Researcher: The target is the transcriptional regulator GutM from Eubacteriales, possibly a single domain of it: MNSALMFGICLAAALFLQTWGSLVQYRRVTRDYQEIRKRNAVVSVGKSTYRGMNRTAVLGFNSSGILNEAYILSGITVFAKLKPLSGHDGEHYSAVKDYYSKDKRMACVVQAVRYMEGSYD

The starting nanobody, numbered sequentially along its chain, is: QVKLQESGGGLVQPGESLTLSCAVSVRGFSHYTLGWYRQAPGKQREMVASISSGGSTKYLDSVKGRFTVSRDNTKNTVKLQMNSLKPEDTAIYYCNADRRLYDNEVVYWGQGTQVTVSS

A model of the two together, with the target as the first chain:
């Protein structure tokens, strides 16, 4: 088997594994998001870019606007997943927004709060 | 306070009909996709019917032809007409409102209403 043919086979295998890994990661993240949507009265998603990296915040609230759970998804690799954002359980959405208001890394959290807060009277 | 209030659930016999209604207290109601989901004991919550902001509908295969979803943008309500009810339709039915704009999404859920079809 010549070297050019072997190189082509290895390249094709690498591209296949990359594609498969991306599909597995997509399905895992989607499944986790759907579970978060089911267990919170209000779910809000915000997105932002920081230093060329996409960041997504998923915030789950009760009907009174109190945070139940929060998650961040960062990056584009096959290892990216929704990571819990701790320290704010039981806080009102306004306190969460104020806490991150000057944090450019967490602009996605602020956007998620802004998108849902207009729905509360 | 945002509220989705379901009503119209109850106990019925097979073959009977029920109308579920959901009052949706959100700003910009006409921009939301509205839906009905159900969850039977020990099972996962599943989409039953949805109606987009433009009026396009989707249905679970097992309820097509029996259930009809509709919306009233002047009363901020979504309704589910359930005809020819079967025991397998027994579940808690949830109203849902979902709005997506660019990179943002917000989802609201009601508390649910019980529908029981006796066997």
């Amino acid at each position: 088997m010549n070297s050019a043919l072997m190189f082509g086979i290895c390249l094709a295998a690498a591209l296949f594994l990359q594609t498969w890994g991306s599909l597995v990661q997509y399905r895992r993240v989607t499944r986790d998001y759907q579970e978060i949507r089911k267990r919170n009265a209000v779910v809000s998603v915000g997105k932002s870019t920081y230093r060329g990296m996409n960041r997504t915040a998923v915030l789950g609230f009760n009907s009174s606007g109190i945070l139940n759970e929060a998650y961040i998804l960062s990056g584009i690799t096959v290892f990216a997943k929704l990571k819990p954002l701790s320290g704010h359980d039981g806080e009102h959405y306004s306190a969460v927004k104020d806490y991150y208001s000057k944090d450019k890394r967490m602009a996605c959290v602020v956007q998620a709060v802004r998108y849902m807060e207009g729905s509360y009277d | 306070q945002v509220k989705l209030q379901e009503s119209g659930g109850g106990l019925v016999q097979p073959g009977e009909s029920l109308t579920l209604s959901c009052a949706v207290s959100v700003r910009g109601f006409s921009h939301y996709t509205l839906g009905w989901y159900r969850q039977a004991p020990g099972k996962q919550r599943e989409m039953v019917a949805s109606i987009s902001s433009g009026g396009s509908t989707k249905y679970l295969d097992s309820v097509k032809g029996r259930f009809t979803v509709s919306r009233d943008n002047t009363k901020n309500t979504v309704k589910l007409q359930m005809n020819s009810l079967k025991p397998e339709d027994t579940a808690i039915y949830y109203c849902n409102a979902d709005r997506r704009l660019y990179d943002n999404e917000v989802v609201y859920w009601g508390q649910g209403t019980q529908v029981t079809v006796s066997s």

Modeller: All structures and binding effects here are computed, not measured.

Researcher: What happens with p.Leu101Gly and p.Val106Trp in the nanobody's CDR3?

Modeller: The pair is predicted to be severely damaging, so the starting sequence remains the working design. Leu101 packed against target Tyr115 and hydrogen-bonded to it through its backbone, while Val106 lay against target Tyr115 and Met116. The variant has no reliable pose. Glycine may loosen the loop, or tryptophan may be too large.

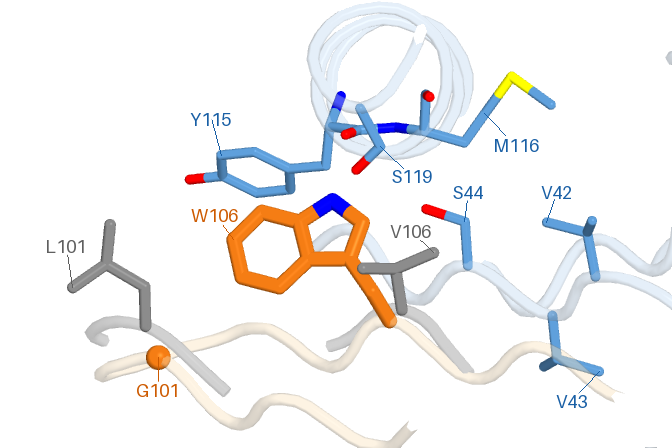
Mutations p.Leu101Gly and p.Val106Trp near Tyr115 and Met116, with old side chains gray, new ones orange and target residues blue. Throughout, dashed lines are the polar contacts of just the one model drawn; only those that persist from model to model count as bonds in the text.

Researcher: What about p.Asp98Asn with p.Val107Pro, also in CDR3?

Modeller: The calculation strongly disfavors them, and neither is kept. Asp98 formed a salt bridge with target Arg37, and Val107 packed on that arginine while pairing its backbone with target Val43. No pose is trustworthy, but asparagine lacks the charge and proline lacks the backbone NH that strand pairing can use.

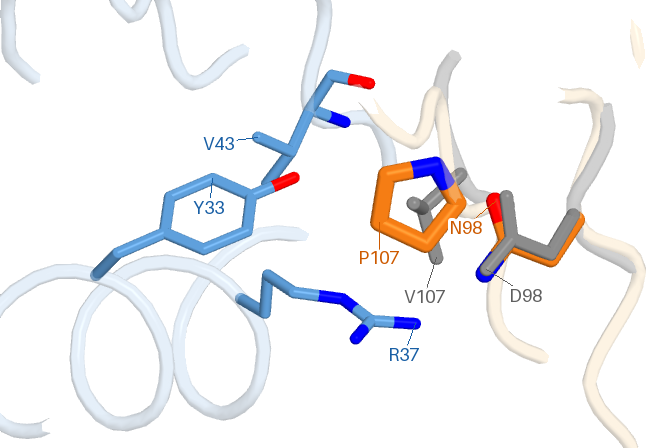
Mutations p.Asp98Asn and p.Val107Pro laid onto the earlier pose, with target Tyr33, Arg37 and Val43.

Researcher: And p.Asp98Glu with p.Asp103Asn?

Modeller: The modelled interface improves, making this the working design. Glu98 retains the salt bridge to target Arg37. Asn103, in CDR3, still packs on target Lys47 and adds a backbone hydrogen bond with it. Elsewhere, binder Asn104 bonds to the backbones of target Val45 and Gln111, and binder Arg27 pairs with target Asp121. The loop may sit better, though neither mutation can take sole credit.

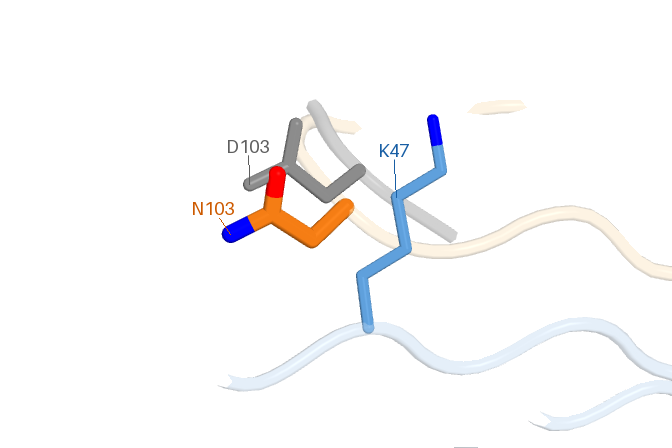
Mutation p.Asp103Asn beside target Lys47.

Researcher: How does p.Val107Phe fare alone?

Modeller: It is predicted to be tolerated, without benefit, so valine stays. Phenylalanine preserves both the packing on target Arg37 and the backbone pairing with target Val43, suggesting room for a ring. Binder Arg27 loses its salt bridge to target Asp121.

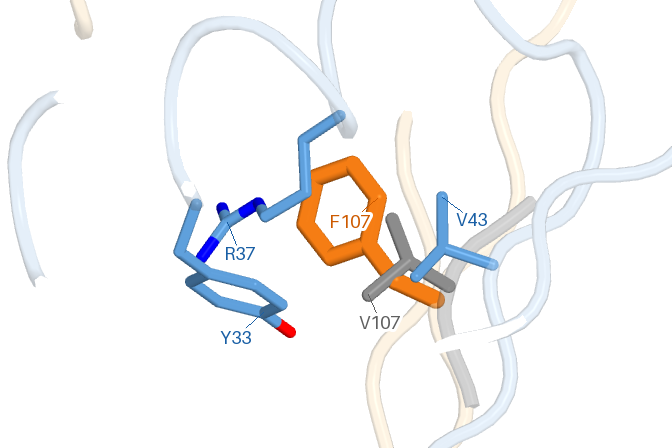
Mutation p.Val107Phe with target Tyr33, Arg37 and Val43.

Researcher: What does p.Glu105Ser do in CDR3?

Modeller: The ranking hardly moves, and the working design is unchanged. Glu105 hydrogen-bonded to target Tyr33, formed a salt bridge with Arg37 and packed on Val45. Serine keeps only the backbone pairing with Val45. New packing of binder Val26 on target Ser119 and binder Val107 on target Val43 may compensate, although binder Arg100 now lies near the like-charged target Arg37.

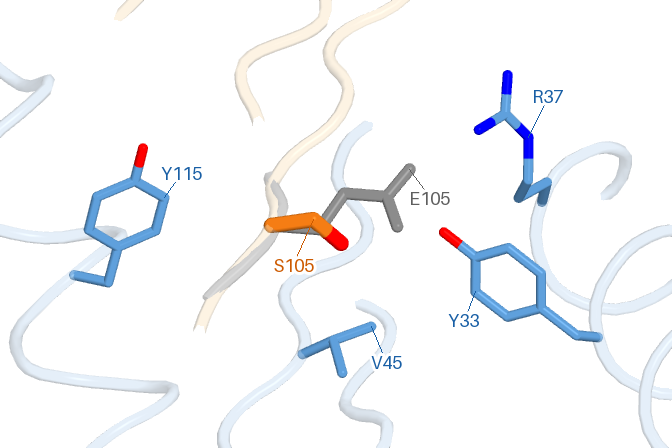
Mutation p.Glu105Ser with target Tyr33, Arg37, Val45 and Tyr115.

Researcher: Suppose p.Glu105Ser comes with p.Arg100Ser?

Modeller: That variant ranks higher and becomes the working design. Ser105 behaves as before, with the same added packing nearby, and CDR3 residue 100 only grazes target Tyr115 as either arginine or serine. Since p.Glu105Ser alone was neutral, p.Arg100Ser makes the difference here, plausibly by removing a positive charge near target Arg37.

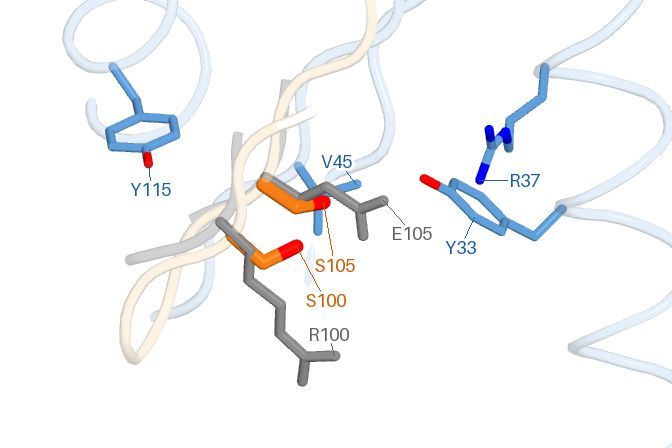
Mutations p.Arg100Ser and p.Glu105Ser with target Tyr33, Arg37, Val45 and Tyr115.

Researcher: What of p.Leu101Asn?

Modeller: It is predicted to be advantageous and is carried forward. Asparagine packs on target Tyr115 as leucine did, so a hydrophobic side chain seems unnecessary there. Binder Ser105 gains packing on target Val45, while binder Asn103 loses its packing on target Lys47. That trade does not clearly explain the gain.

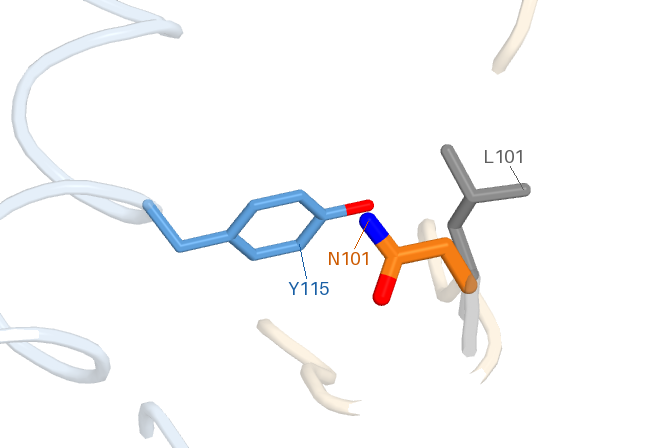
Mutation p.Leu101Asn beside target Tyr115.

Researcher: How do p.Arg99Asn and p.Ser105Thr compare, both in CDR3?

Modeller: They rank lower and are dropped. Binder residue 99 exchanges packing on target Tyr115 for a hydrogen bond, and Thr105 keeps serine's contacts with target Val45. Binder Val107 stops packing on target Val43. The new bond may not repay the lost packing, but the two mutations cannot be separated.

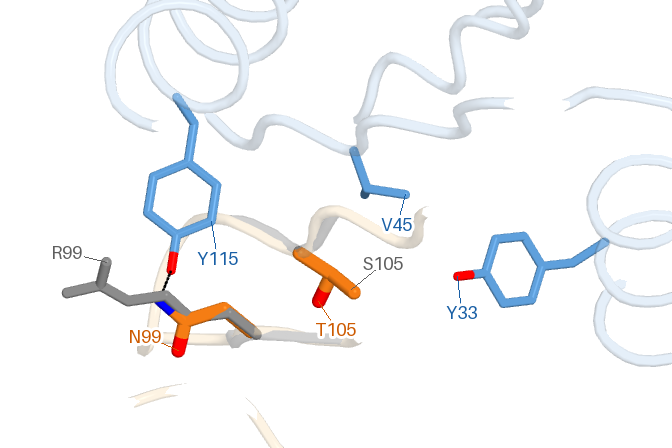
Mutations p.Arg99Asn and p.Ser105Thr with target Tyr33, Val45 and Tyr115.

Researcher: What if p.Tyr32Trp, in CDR1, accompanies p.Val107Phe?

Modeller: The calculation favors this pair, and both join the working design. Trp32 packs on target Ser119, where tyrosine made a hydrogen bond. Phe107 keeps the packing on target Arg37 and the backbone pairing with Val43, but no longer packs on Val43.

Binder framework Tyr37 gains a hydrogen bond to target Arg37, and binder Ser100 a backbone bond to target Tyr115. Losses include binder Glu98's salt bridge and binder Tyr108's bond to target Met116. Phenylalanine alone was neutral in an earlier design, which hints at tryptophan or the combination as the cause.

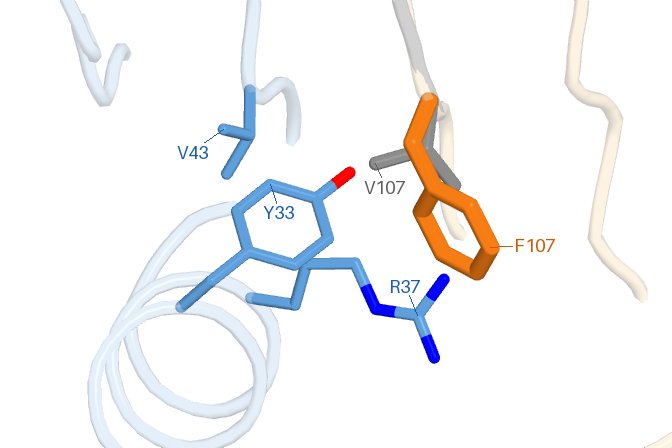
Mutation p.Val107Phe with target Tyr33, Arg37 and Val43.

Researcher: And p.Trp32Leu with p.Glu98Leu?

Modeller: The modelled interface deteriorates, so neither stays. Trp32 packed on target Ser119 and Glu98 brushed target Tyr33 and Arg37, whereas neither leucine makes a lasting contact. Binder Arg99 gains packing on target Tyr115, but binder Ser105 loses it on target Val45. Leucine may lack the reach at 32, or suit the charged surroundings of 98 poorly.

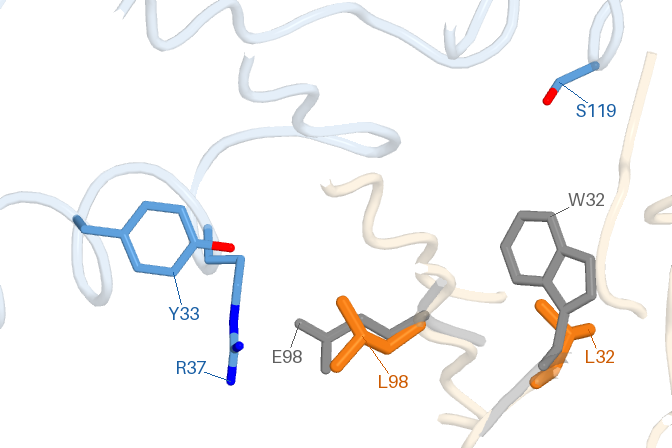
Mutations p.Trp32Leu and p.Glu98Leu with target Tyr33, Arg37 and Ser119.

Researcher: What comes of p.Asn101Arg with p.Ser105Gly?

Modeller: This variant ranks far lower and is set aside. Arg101 still packs on target Tyr115. Gly105 keeps its backbone bonds to target Ser44 and Val45 but loses the packing on Val45. Binder Ser100's bond to target Tyr115 and binder Tyr108's packing on target Ser119 also disappear. Glycine's flexibility could unsettle the paired strand, or the added positive charge could be unwelcome.

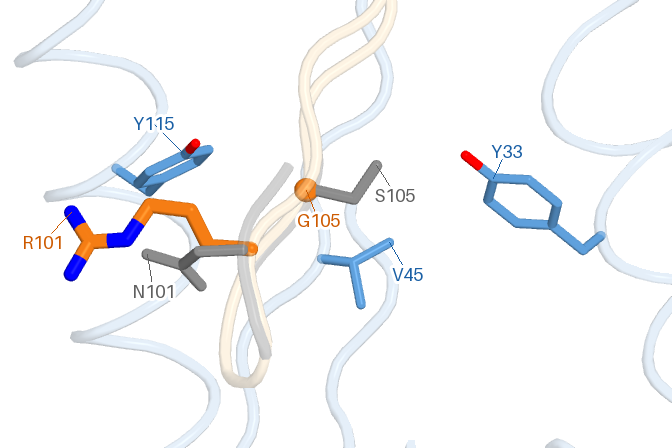
Mutations p.Asn101Arg and p.Ser105Gly with target Tyr33, Val45 and Tyr115.

Researcher: What is the effect of p.Phe107Asp?

Modeller: It is predicted to be damaging, so phenylalanine remains. Aspartate keeps the backbone pairing with target Val43 and replaces packing on target Arg37 with a salt bridge. Binder Tyr37 loses its bond to that arginine, although binder Arg45 and Tyr108 gain contacts with target Lys38 and Met116, respectively. Covering the arginine's long side chain with a nonpolar group seems worth more here than pairing with its charge.

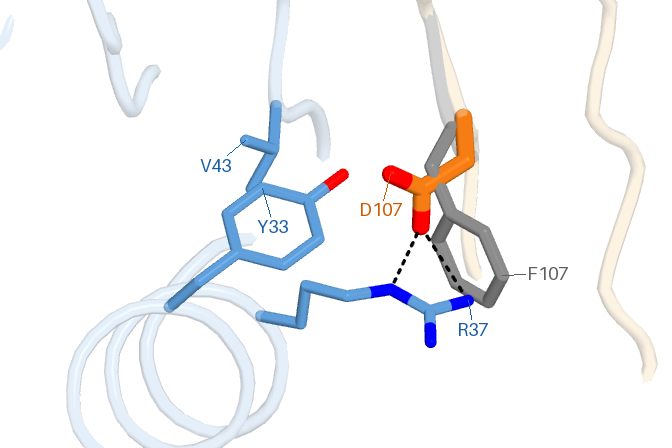
Mutation p.Phe107Asp with target Tyr33, Arg37 and Val43.

Researcher: And p.Phe107Lys together with p.Tyr102Phe in CDR3?

Modeller: They are heavily disfavored by the calculation, and the working design stands. Lys107 retains the packing and backbone pairing but brings a positive charge close to target Arg37. Binder Glu98 regains its salt bridge to that arginine, while binder Tyr37 loses its bond and binder Ser105 its packing on target Val45. Residue 102 hardly reaches target Lys47 either way, so repulsion at 107 is the likelier cause, though it is not isolated.

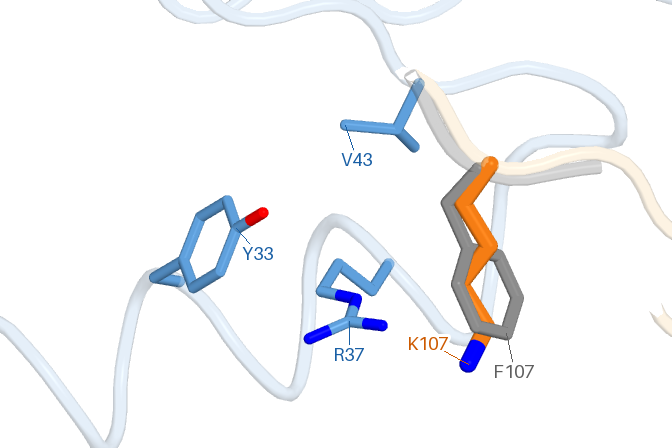
Mutation p.Phe107Lys with target Tyr33, Arg37 and Val43.

Researcher: How about p.Arg99Leu with p.Tyr102Glu?

Modeller: The predicted effect is about neutral, and they are not adopted. Leu99 packs on target Tyr115, which arginine only skimmed in the working design, but binder Tyr108 loses its packing on target Ser119. Glu102 stays as marginal to target Lys47 as tyrosine was, suggesting that this position contributes little.

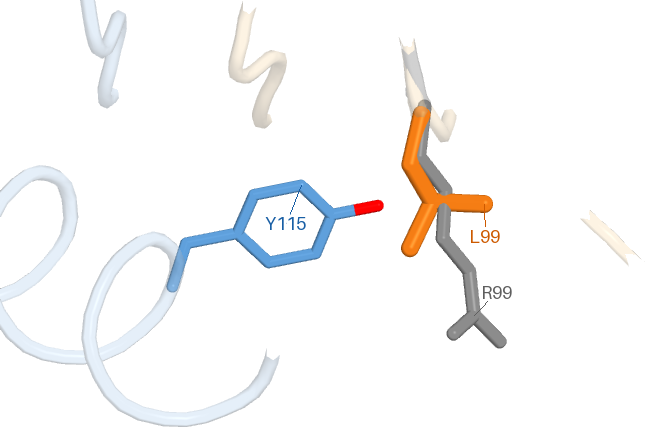
Mutation p.Arg99Leu beside target Tyr115.

Researcher: Where does p.Asn103Ile land?

Modeller: It ranks about level, so asparagine stays. Isoleucine keeps the backbone bond with target Lys47 and adds packing against it, while binder Ser100 loses its bond to target Tyr115 and binder Asn101 its packing there. The gain and losses may cancel.

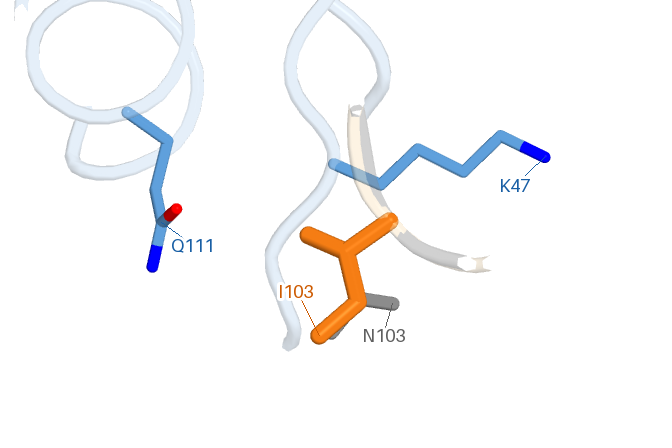
Mutation p.Asn103Ile with target Lys47 and Gln111.

Researcher: And p.Ser105Val?

Modeller: Valine is predicted to be tolerated but offers no advantage, so serine is retained. It preserves the backbone pairing and packing with target Val45, losing only the backbone bond to target Ser44. The serine hydroxyl appears dispensable.

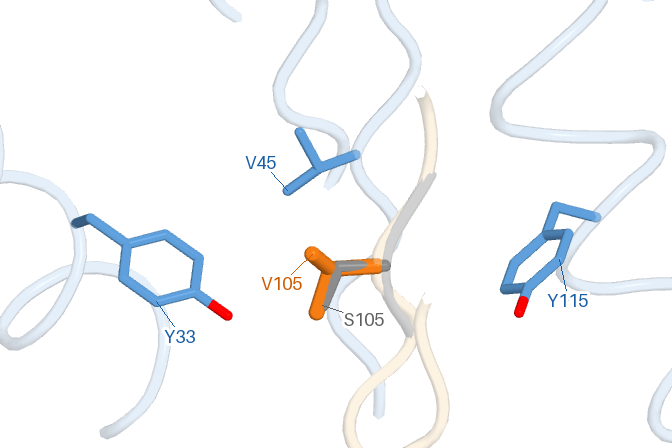
Mutation p.Ser105Val with target Tyr33, Val45 and Tyr115.

Researcher: What about p.Val106Tyr with p.Phe107Tyr?

Modeller: The modelled interface deteriorates sharply, and both are discarded. Val106 nestled among target Ser44, Tyr115 and Met116, while Phe107 packed on target Arg37 and paired with Val43. No dependable pose remains. Both variants with an aromatic at 106 lost their pose, suggesting a tight space, although each carried a second mutation.

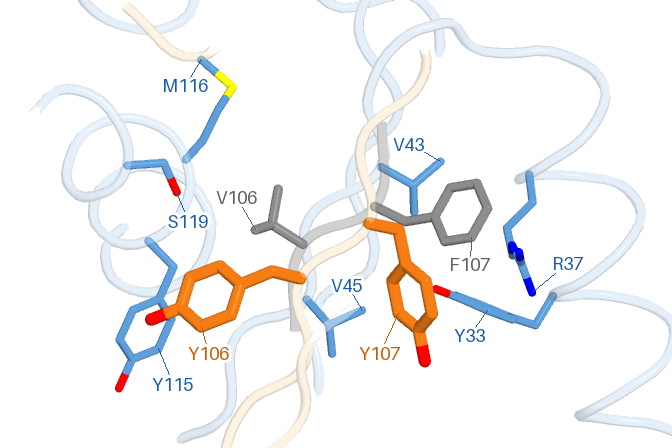
Mutations p.Val106Tyr and p.Phe107Tyr with target Arg37, Val43, Tyr115 and Met116.

Researcher: Which design is best overall?

Modeller: The one carrying p.Tyr32Trp, p.Asp98Glu, p.Arg100Ser, p.Leu101Asn, p.Asp103Asn, p.Glu105Ser and p.Val107Phe. It ranks far higher than the start, with a confidently predicted interface. Its sequence is: QVKLQESGGGLVQPGESLTLSCAVSVRGFSHWTLGWYRQAPGKQREMVASISSGGSTKYLDSVKGRFTVSRDNTKNTVKLQMNSLKPEDTAIYYCNAERSNYNNSVFYWGQGTQVTVSS

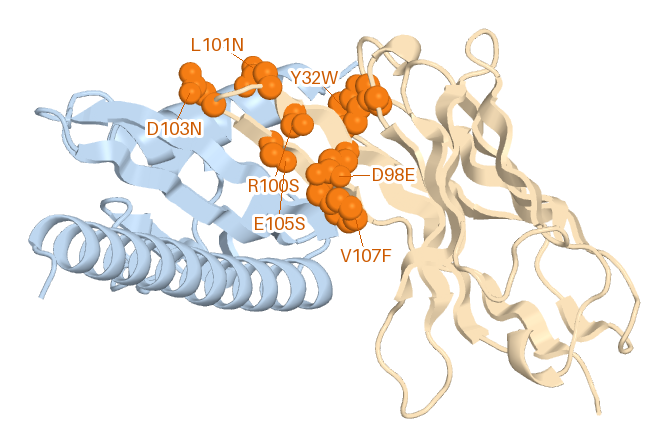
The final complex, with the target pale blue, the binder pale orange and side chains that differ from the start as orange spheres.

Researcher: So what does this target want from a binder?

Modeller: The predictions favor an extended strand in which binder residues 103, 105, 107 and 109 pair their backbones with target Lys47, Val45, Val43 and Ala41. Along it, they favor asparagine or isoleucine at 103, serine or valine at 105, a compact valine at 106, and a nonpolar residue such as phenylalanine at 107. That ring joins binder Trp109 and Tyr37 around target Arg37.

Against the target's helix, the favored design sets small polar Ser100, Asn101 and Asn104 by Tyr115, and aromatic Trp32 and Tyr108 by Ser119. The calculations argue against either charge at 107 and against positive charge near target Arg37. On evidence from paired mutations only, they also discourage proline at 107, glycine at 101 or 105, and bulky rings at 106.